# Designing a minibinder against archaeal prefoldin subunit alpha

The target is the alpha subunit of archaeal prefoldin, a chaperone that holds unfolded proteins. The site combines a strand-and-loop segment, Ser85 to Lys94, with a helix bearing Leu102, Lys105, Arg106, Ala109 and Leu110.

Target sequence: MNLFSAMSEAEVAQALEELQLLERLVADLQARILTLQRSVAEHEEAVKLIEEIRKSGGSMKILVPIGSGTFAEASLQSVEKVTVSLGAGVYAVKALEDTQQLLTKRNQALQAYVDALAKRLSEYAGRAEELRRFLNRALTSQQRQG

Starting binder, 82 residues: MNYEIYRELDVIGPDGKDRILALIYNLDEEEYQIASLDGDEVIKAYPLDADEDEAIDIYEGAIELPELNPKYQEIIKFVFSQ

Here is the predicted structure of the unmutated complex.
């Protein structure tokens, strides 16, 4: 008898249960990170556009998305303020400079949150991999005996 | 209501009307609150169990990262609810 084939059924059951939980947590974190990375990109684009509007003195042509990868050309004329969502159907009307500062702060916090989730993902994925290796050894041992 | 304003922001509420999203100190209740205002009238207020520094941090967080903080979204939903 080898030592690995003598592991208790309770130890294997506990490892399987933990692995199932970790796999759900990993999948959840992966989905959340993807969504947040899209938001980071959107914030970066908004900040860049606000910078362009400020440099143009509030007057420039832009492409407005109308859906399905389709755009209409529009002219901004003497824009001094923009409208920013605060959630729950509430919007702040703010000067361009103040909005640029706000969105930059938001994006920094968003990046930090993404980094924190990525660290947790790495930890859970690492633990899940350890459990997969443990269980694979147990299953391989069982298959050789049966 | 008797209050002192510590922070304020001009907003458009869910009803499309001009409002103020403020951090106030409610002198009658002796506590910091996040409130929706119509001019000088407090429409609805969410009490904060917080000192001044904590209250400012909560208010700033409600503005800077609202979509990622369920507590801040709860506060904003409350102060603009019926």
């Amino acid at each position: 008898m080898n030592l690995f084939s003598a592991m208790s059924e309770a130890e294997v059951a506990q490892a399987l249960e933990e692995l199932q939980l970790l796999e759900r947590l990993v999948a959840d974190l992966q989905a959340r990170i993807l969504t947040l990375q899209r938001s980071v990109a959107e914030h970066e684009e908004a900040v860049k556009l606000i910078e362009e509007i400020r440099k143009s003195g509030g007057s420039m042509k832009i492409l407005v998305p109308i859906g399905s990868g389709t755009f209409a050309e529009a002219s901004l004329q003497s824009v001094e303020k923009v409208t920013v969502s605060l959630g729950a159907g509430v919007y702040a009307v703010k000067a361009l400079e103040d909005t640029q500062q706000l969105l930059t702060k938001r994006n920094q916090a968003l990046q930090a949150y993404v980094d924190a989730l990525a660290k947790r993902l790495s930890e859970y994925a690492g633990r899940a991999e350890e459990l997969r290796r443990f269980l694979n050894r147990a299953l391989t041992s069982q298959q050789r005996q049966g | 209501m008797n209050y002192e304003i510590y922070r304020e922001l001009d907003v458009i509420g869910p009803d499309g009307k001009d409002r103020i999203l403020a951090l106030i100190y409610n002198l009658d209740e002796e506590e910091y609150q996040i409130a929706s205002l119509d001019g000088d009238e407090v429409i609805k207020a969410y009490p904060l169990d917080a000192d001044e520094d904590e209250a400012i941090d909560i208010y700033e967080g409600a503005i800077e990262l609202p979509e990622l903080n369920p507590k801040y979204q709860e506060i904003i939903k409350f102060v603009f609810s019926q």

Every structure and outcome here comes from a model's predictions, not from experiment. Each round mutates the best binder so far, called the reference, and is compared with it.

## Round 1: Leu65Phe

Leu65, in the binder's first helix, rests against the target's Ala109. The predicted verdict on Leu65Phe is an equivalent binder. The ring also reaches the target's Lys105 and Arg106, but to no apparent benefit.

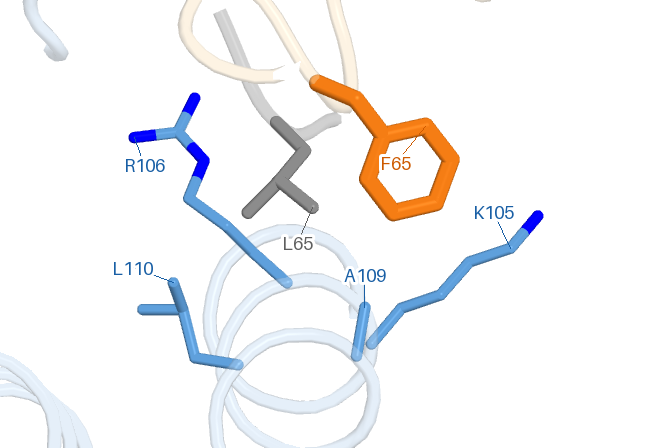
Leu65Phe beside the target's Lys105, Arg106, Ala109 and Leu110, with the old side chain gray, the new one orange and target residues blue. Each close-up shows one of several predicted models, with close polar atoms joined by dashes; the discussion ignores those that don't recur across predictions.

## Round 2: Pro66Gly

Neighboring Pro66 lies against the target's Leu86 and Arg106. Per the model, Pro66Gly probably boosts affinity, and it becomes the reference. Glycine itself only grazes the target, but binder Glu67 gains hydrogen bonds to the target's Ser85 and Leu86 backbone, while a few contacts elsewhere fade. Removing the rigid proline may let this stretch settle against the target's strand.

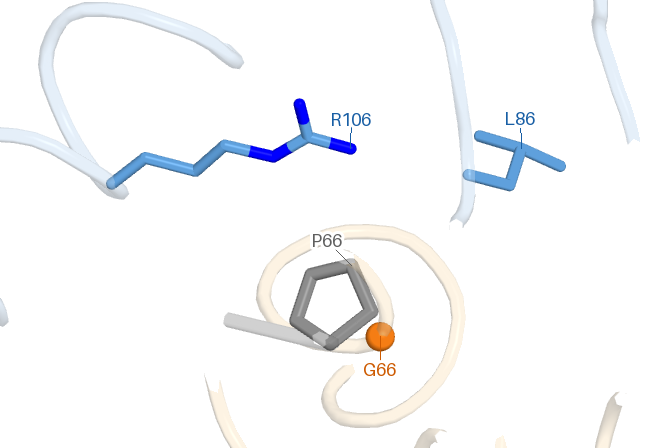
Pro66Gly with the target's Leu86 and Arg106.

## Round 3: Lys77Gln

Lys77, in the binder's second helix, just brushes the target's Ala88. Lys77Gln is predicted to be on par with the reference. Glutamine is equally peripheral, so the charge here seems to matter little.

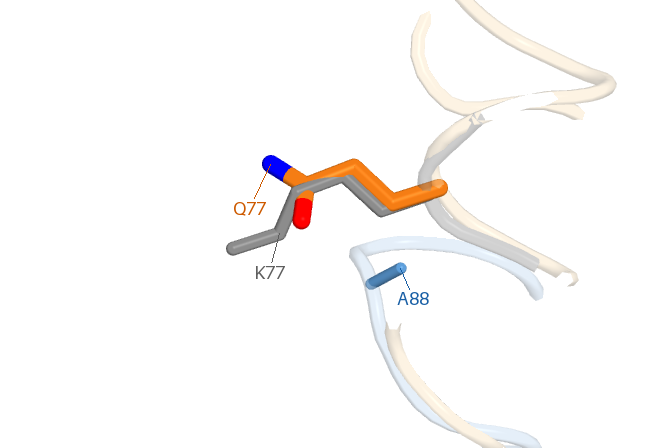
Lys77Gln near the target's Ala88.

## Round 4: Pro14Lys and Val79Ile

The binder's loop residue Pro14 touches the target's Val90, while Val79, in the second helix, has no lasting target contact. Given both mutations, the model expects unaltered binding. Lys14 lies against the target's Ala88 and Gly89 instead, and Ile79 stays out of contact. Gains and losses elsewhere may cancel.

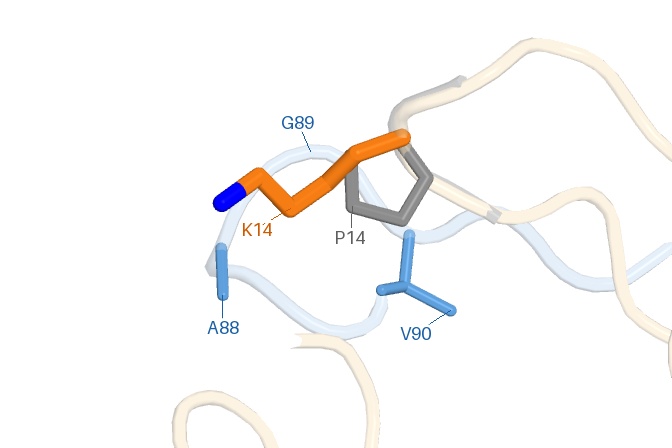
Pro14Lys with the target's Ala88, Gly89 and Val90.

## Round 5: Glu29Lys and Phe78Ala

Neither Glu29, in a binder loop, nor Phe78, in the second helix, steadily touches the target. Against the reference, this pair is predicted to bind equivalently. Both replacements also sit outside the interface, which probably explains why such drastic substitutions pass unnoticed.

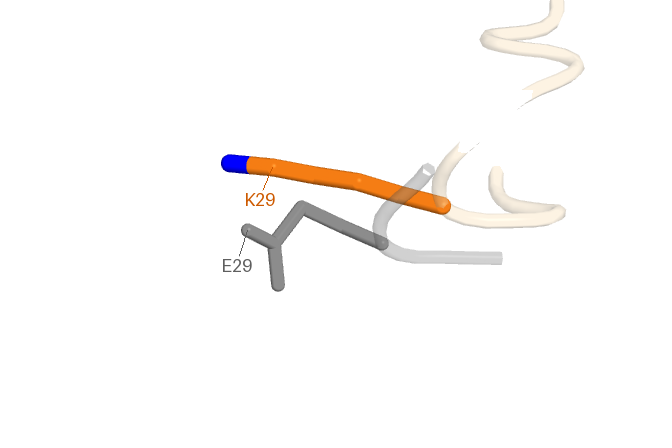
Glu29Lys, with no target residue close enough to draw.

## Round 6: Ala62Leu

Ala62, in the binder's first helix, grazes the target's Leu86. For Ala62Leu, the computed verdict is a comparable binder. Leucine makes no more of that contact, so the added bulk seems to find nothing to fill.

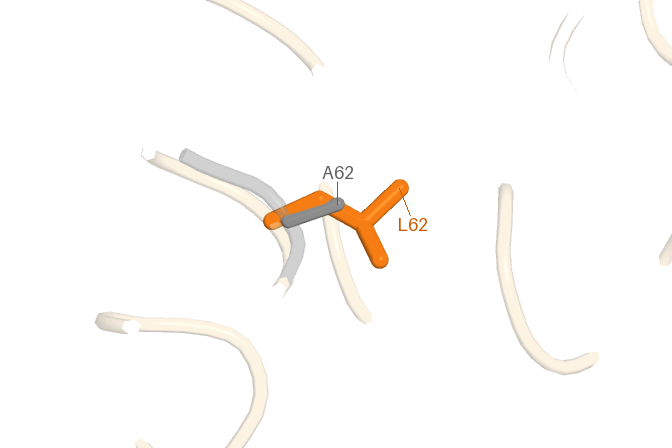
Ala62Leu, with no target residue near enough to show.

## Round 7: Val11Leu and Ala62Gly

Val11, in the binder's first strand, packs against the target's Val90, and Ala62 is at the fringe of the target's Leu86. The model suggests that these mutations lower affinity. Leu11 reaches the target's Leu86, Val90 and Ala92, but Gly62 loses touch, and binder Leu9 and Leu65 shed contacts. Leucine suits strands less than valine does, and glycine can loosen a helix, so either could be responsible.

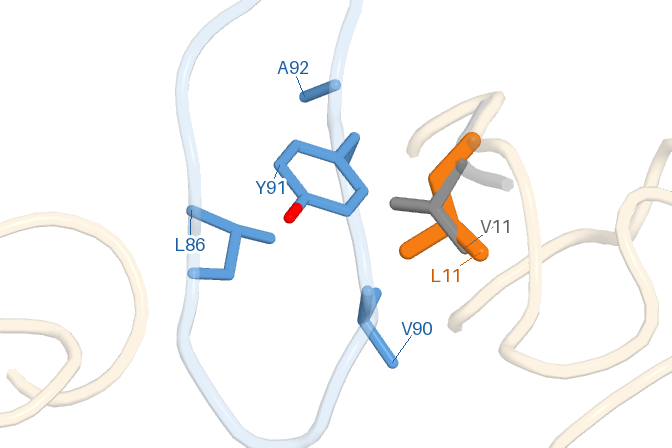
Val11Leu with the target's Leu86, Val90, Tyr91 and Ala92.

## Round 8: Glu64Trp and Gly66Val

In the binder's first helix, Glu64 forms a salt bridge with the target's Lys105 and a backbone hydrogen bond to Arg106. Gly66 skims the target's Leu86 and Gly87. This variant is predicted to be a far poorer binder than the reference. Trp64 leans on the target's Leu102 and Arg106, and Val66 on Leu86, but the salt bridge disappears, along with hydrogen bonds from binder residues 63, 64 and 67. Lost charge and crowding at 66 are both plausible causes.

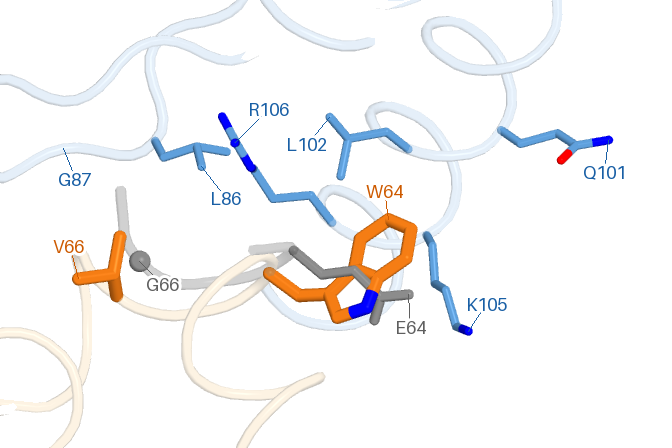
Glu64Trp and Gly66Val with the target's Leu86, Gly87, Gln101, Leu102, Lys105 and Arg106.

## Round 9: Pro14Val

The reference still has Pro14 against the target's Val90. With Pro14Val, binding is expected to stay about the same. Valine touches the target's Gly89 instead, suggesting that this loop does not depend on proline.

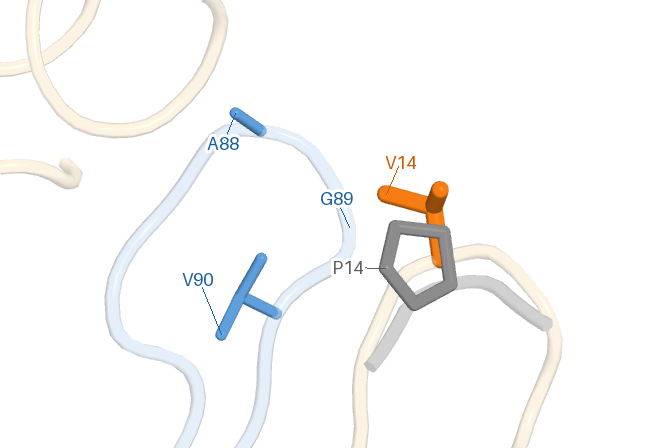
Pro14Val with the target's Ala88, Gly89 and Val90.

## Round 10: Glu67Met

Binder Glu67 hydrogen-bonds to the target's Ser85 and to the backbone of Leu86 and Gly87. Glu67Met and the reference come out level in predicted binding. Methionine gives up those bonds but packs against the target's Ser85, Leu86 and Arg106, which may compensate.

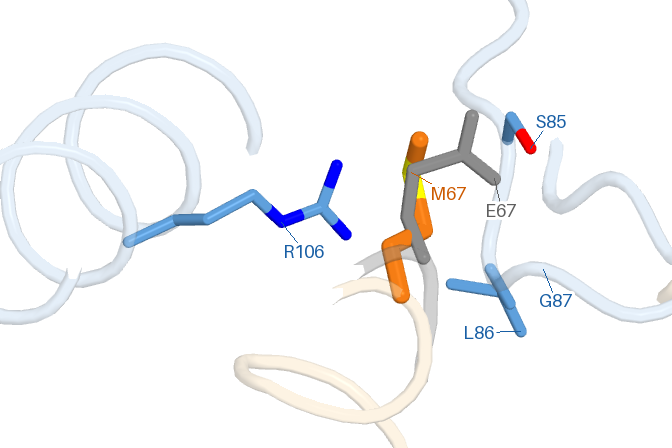
Glu67Met with the target's Ser85, Leu86, Gly87 and Arg106.

## Round 11: Glu64Asp and Leu65Phe

Binder Glu64 pairs with the target's Lys105, while Leu65 rests on Arg106 and Ala109. The predicted verdict is an improved binder, and both mutations enter the reference. Asp64 keeps the salt bridge and backbone hydrogen bond, Phe65 lies on the target's Lys105 and Arg106, and binder Glu67 now touches Arg106 too. The shorter acid may leave room for the ring. Leu65Phe alone was neutral while Pro66 was present, but Glu64Asp is untested alone, so neither can take sole credit.

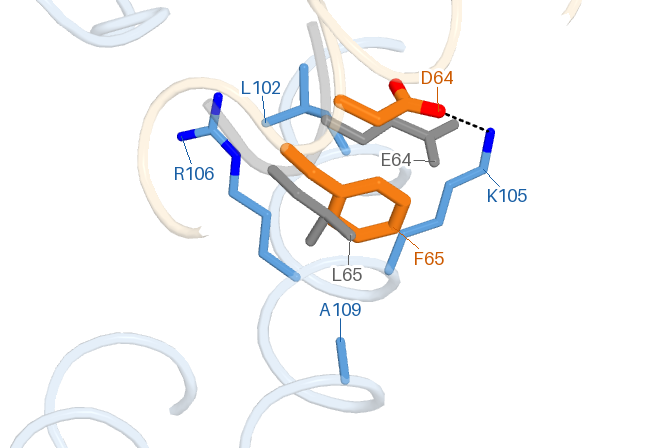
Glu64Asp and Leu65Phe with the target's Leu102, Lys105, Arg106 and Ala109.

## Round 12: Leu68Phe

Leu68, in the binder's first helix, nestles against the target's Arg106 and Leu110. According to the model, Leu68Phe probably lowers affinity. The ring keeps both partners and adds Ala109, so the contacts do not explain the drop. Its shape may simply fit less well.

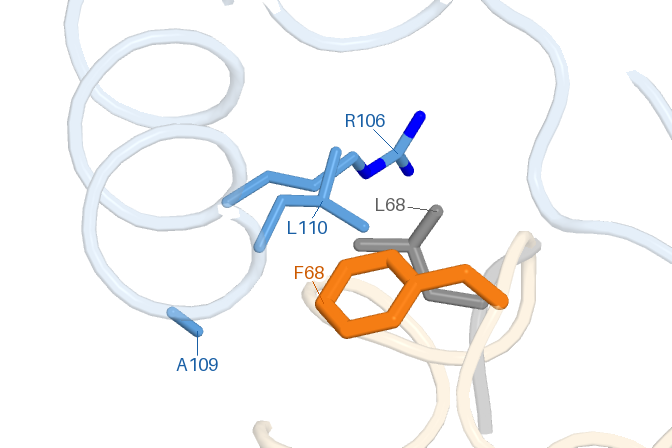
Leu68Phe with the target's Arg106, Ala109 and Leu110.

## Round 13: Leu68Asn

The same leucine, on the target's Arg106 and Leu110, now becomes asparagine. Leu68Asn is predicted to bind more poorly than the reference. It only grazes Leu110, and a small polar amide is probably a poor substitute for nonpolar packing.

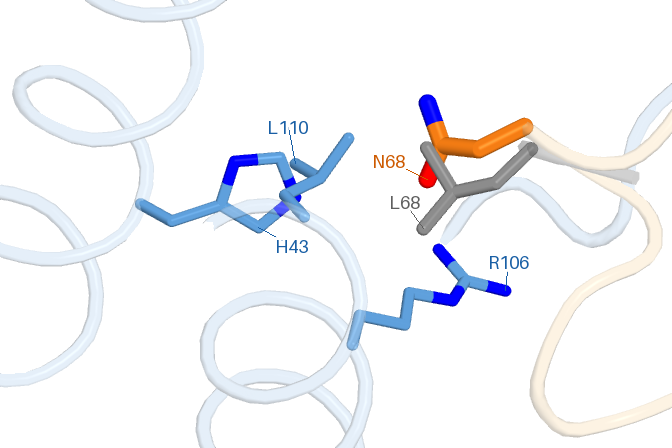
Leu68Asn with the target's His43, Arg106 and Leu110.

## Round 14: Asp64Ser

Binder Asp64 holds the salt bridge to the target's Lys105. Given Asp64Ser, the model expects diminished binding. Serine hydrogen-bonds to Lys105 and keeps the backbone bond to Arg106, so the missing negative charge is the likely cost.

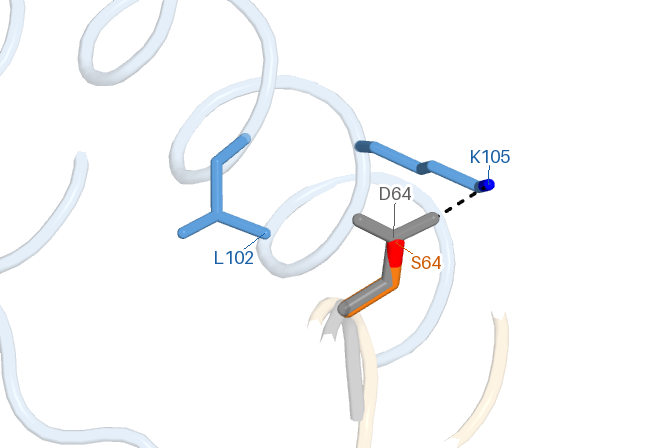
Asp64Ser with the target's Leu102 and Lys105.

## Round 15: Leu21Glu and Leu68Ala

Leu21, in the binder's second strand, lightly touches the target's Leu86, and Leu68 covers Arg106 and Leu110. Predicted binding for this pair is far weaker than for the reference. Glu21 remains marginal, Ala68 loses the target, and binder Phe65 and Glu67 give up contacts. Shortening 68 probably contributes, though a charge at 21 might also disturb the binder's fold.

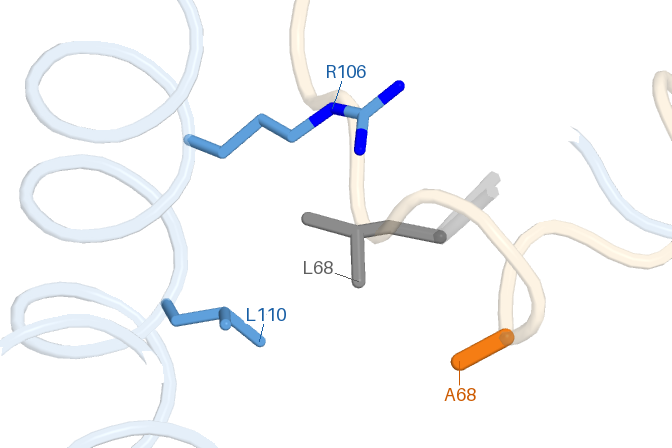
Leu68Ala with the target's Arg106 and Leu110.

## Round 16: Leu68Glu

Here glutamate replaces the leucine lying on the target's Arg106 and Leu110. The computed verdict on Leu68Glu is an impaired binder. Despite the nearby arginine, glutamate makes no stable contact, suggesting that this spot rewards nonpolar fit over charge pairing.

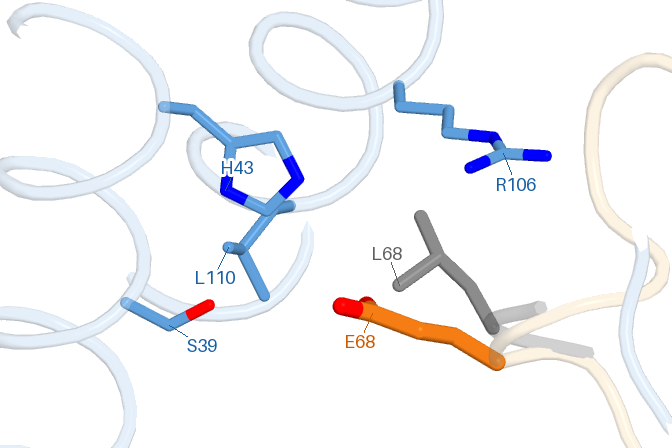
Leu68Glu with the target's Ser39, His43, Arg106 and Leu110.

## Round 17: Ile12Phe

Ile12, in the binder's first strand, makes a backbone-to-backbone hydrogen bond with the target's Tyr91. Per the model, Ile12Phe probably leaves affinity unchanged. The bond survives and the ring adds contact with the target's Val93, so the backbone seems to matter most here.

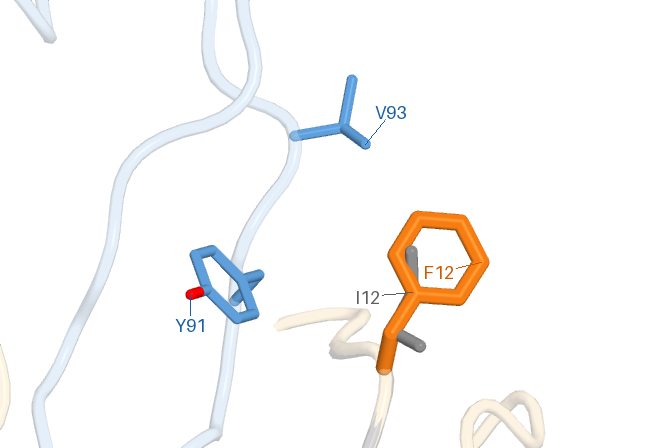
Ile12Phe with the target's Tyr91 and Val93.

## Round 18: Gly13His and Pro14Leu

Gly13, in the binder's first strand, brushes the target's Gly89, and Pro14 meets Val90. This variant is predicted to be a poorer binder than the reference. Neither new residue holds a contact, and the binder shifts on the target. Since position 14 tolerated lysine and valine, histidine at 13 is the likelier culprit, though it is not tested alone.

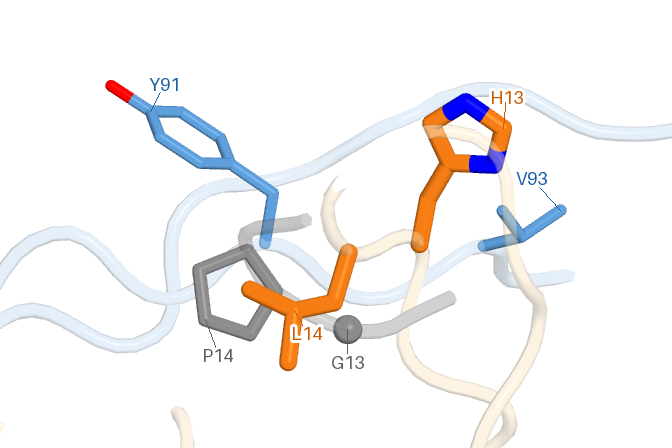
Pro14Leu and Gly13His with the target's Tyr91 and Val93, the old binder laid onto the new pose.

## What this target wants from a binder

The best design is the one from round 11, carrying Glu64Asp, Leu65Phe and Pro66Gly. It is predicted to bind far better than the starting design, and the model is confident in its interface.

Final sequence: MNYEIYRELDVIGPDGKDRILALIYNLDEEEYQIASLDGDEVIKAYPLDADEDEAIDIYEGAIDFGELNPKYQEIIKFVFSQ

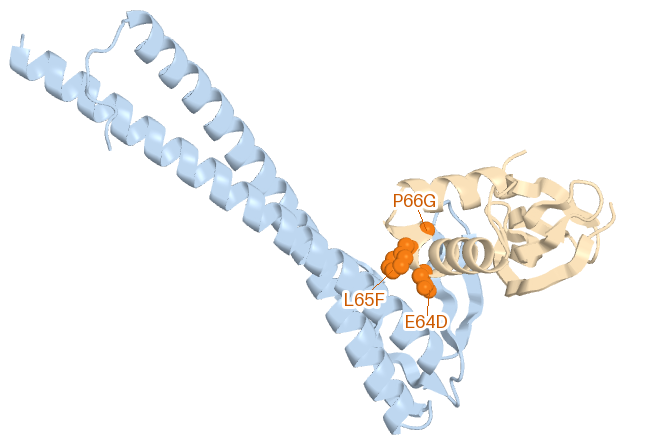
The final complex, with the target pale blue, the binder pale orange and side chains that differ from the start as orange spheres.

Against the target's helix, the predictions favor an acid at binder position 64 to pair with Lys105, best as aspartate beside Phe65. The backbones of binder residues 63 and 64 hydrogen-bond to Arg106. Position 68 favors leucine against Arg106 and Leu110, and position 66 favors glycine. At 67, glutamate's hydrogen bonds and methionine's packing serve about equally.

Along the target's strand, the predicted interface rests on the backbone of binder residue 12 pairing with Tyr91. Nonpolar Leu9, Val11, Ile76 and Phe80 cover the target's Leu86 and Val90 to Ala92, though most of these positions are untested. Binder positions 14 and 77 look more forgiving.

The predictions argue against removing the charge at 64 and against aromatic, polar or charged replacements at 68. Alanine at 68, bulk at 13 or 66, and leucine at 11 are also suspect, though each appears only alongside another mutation.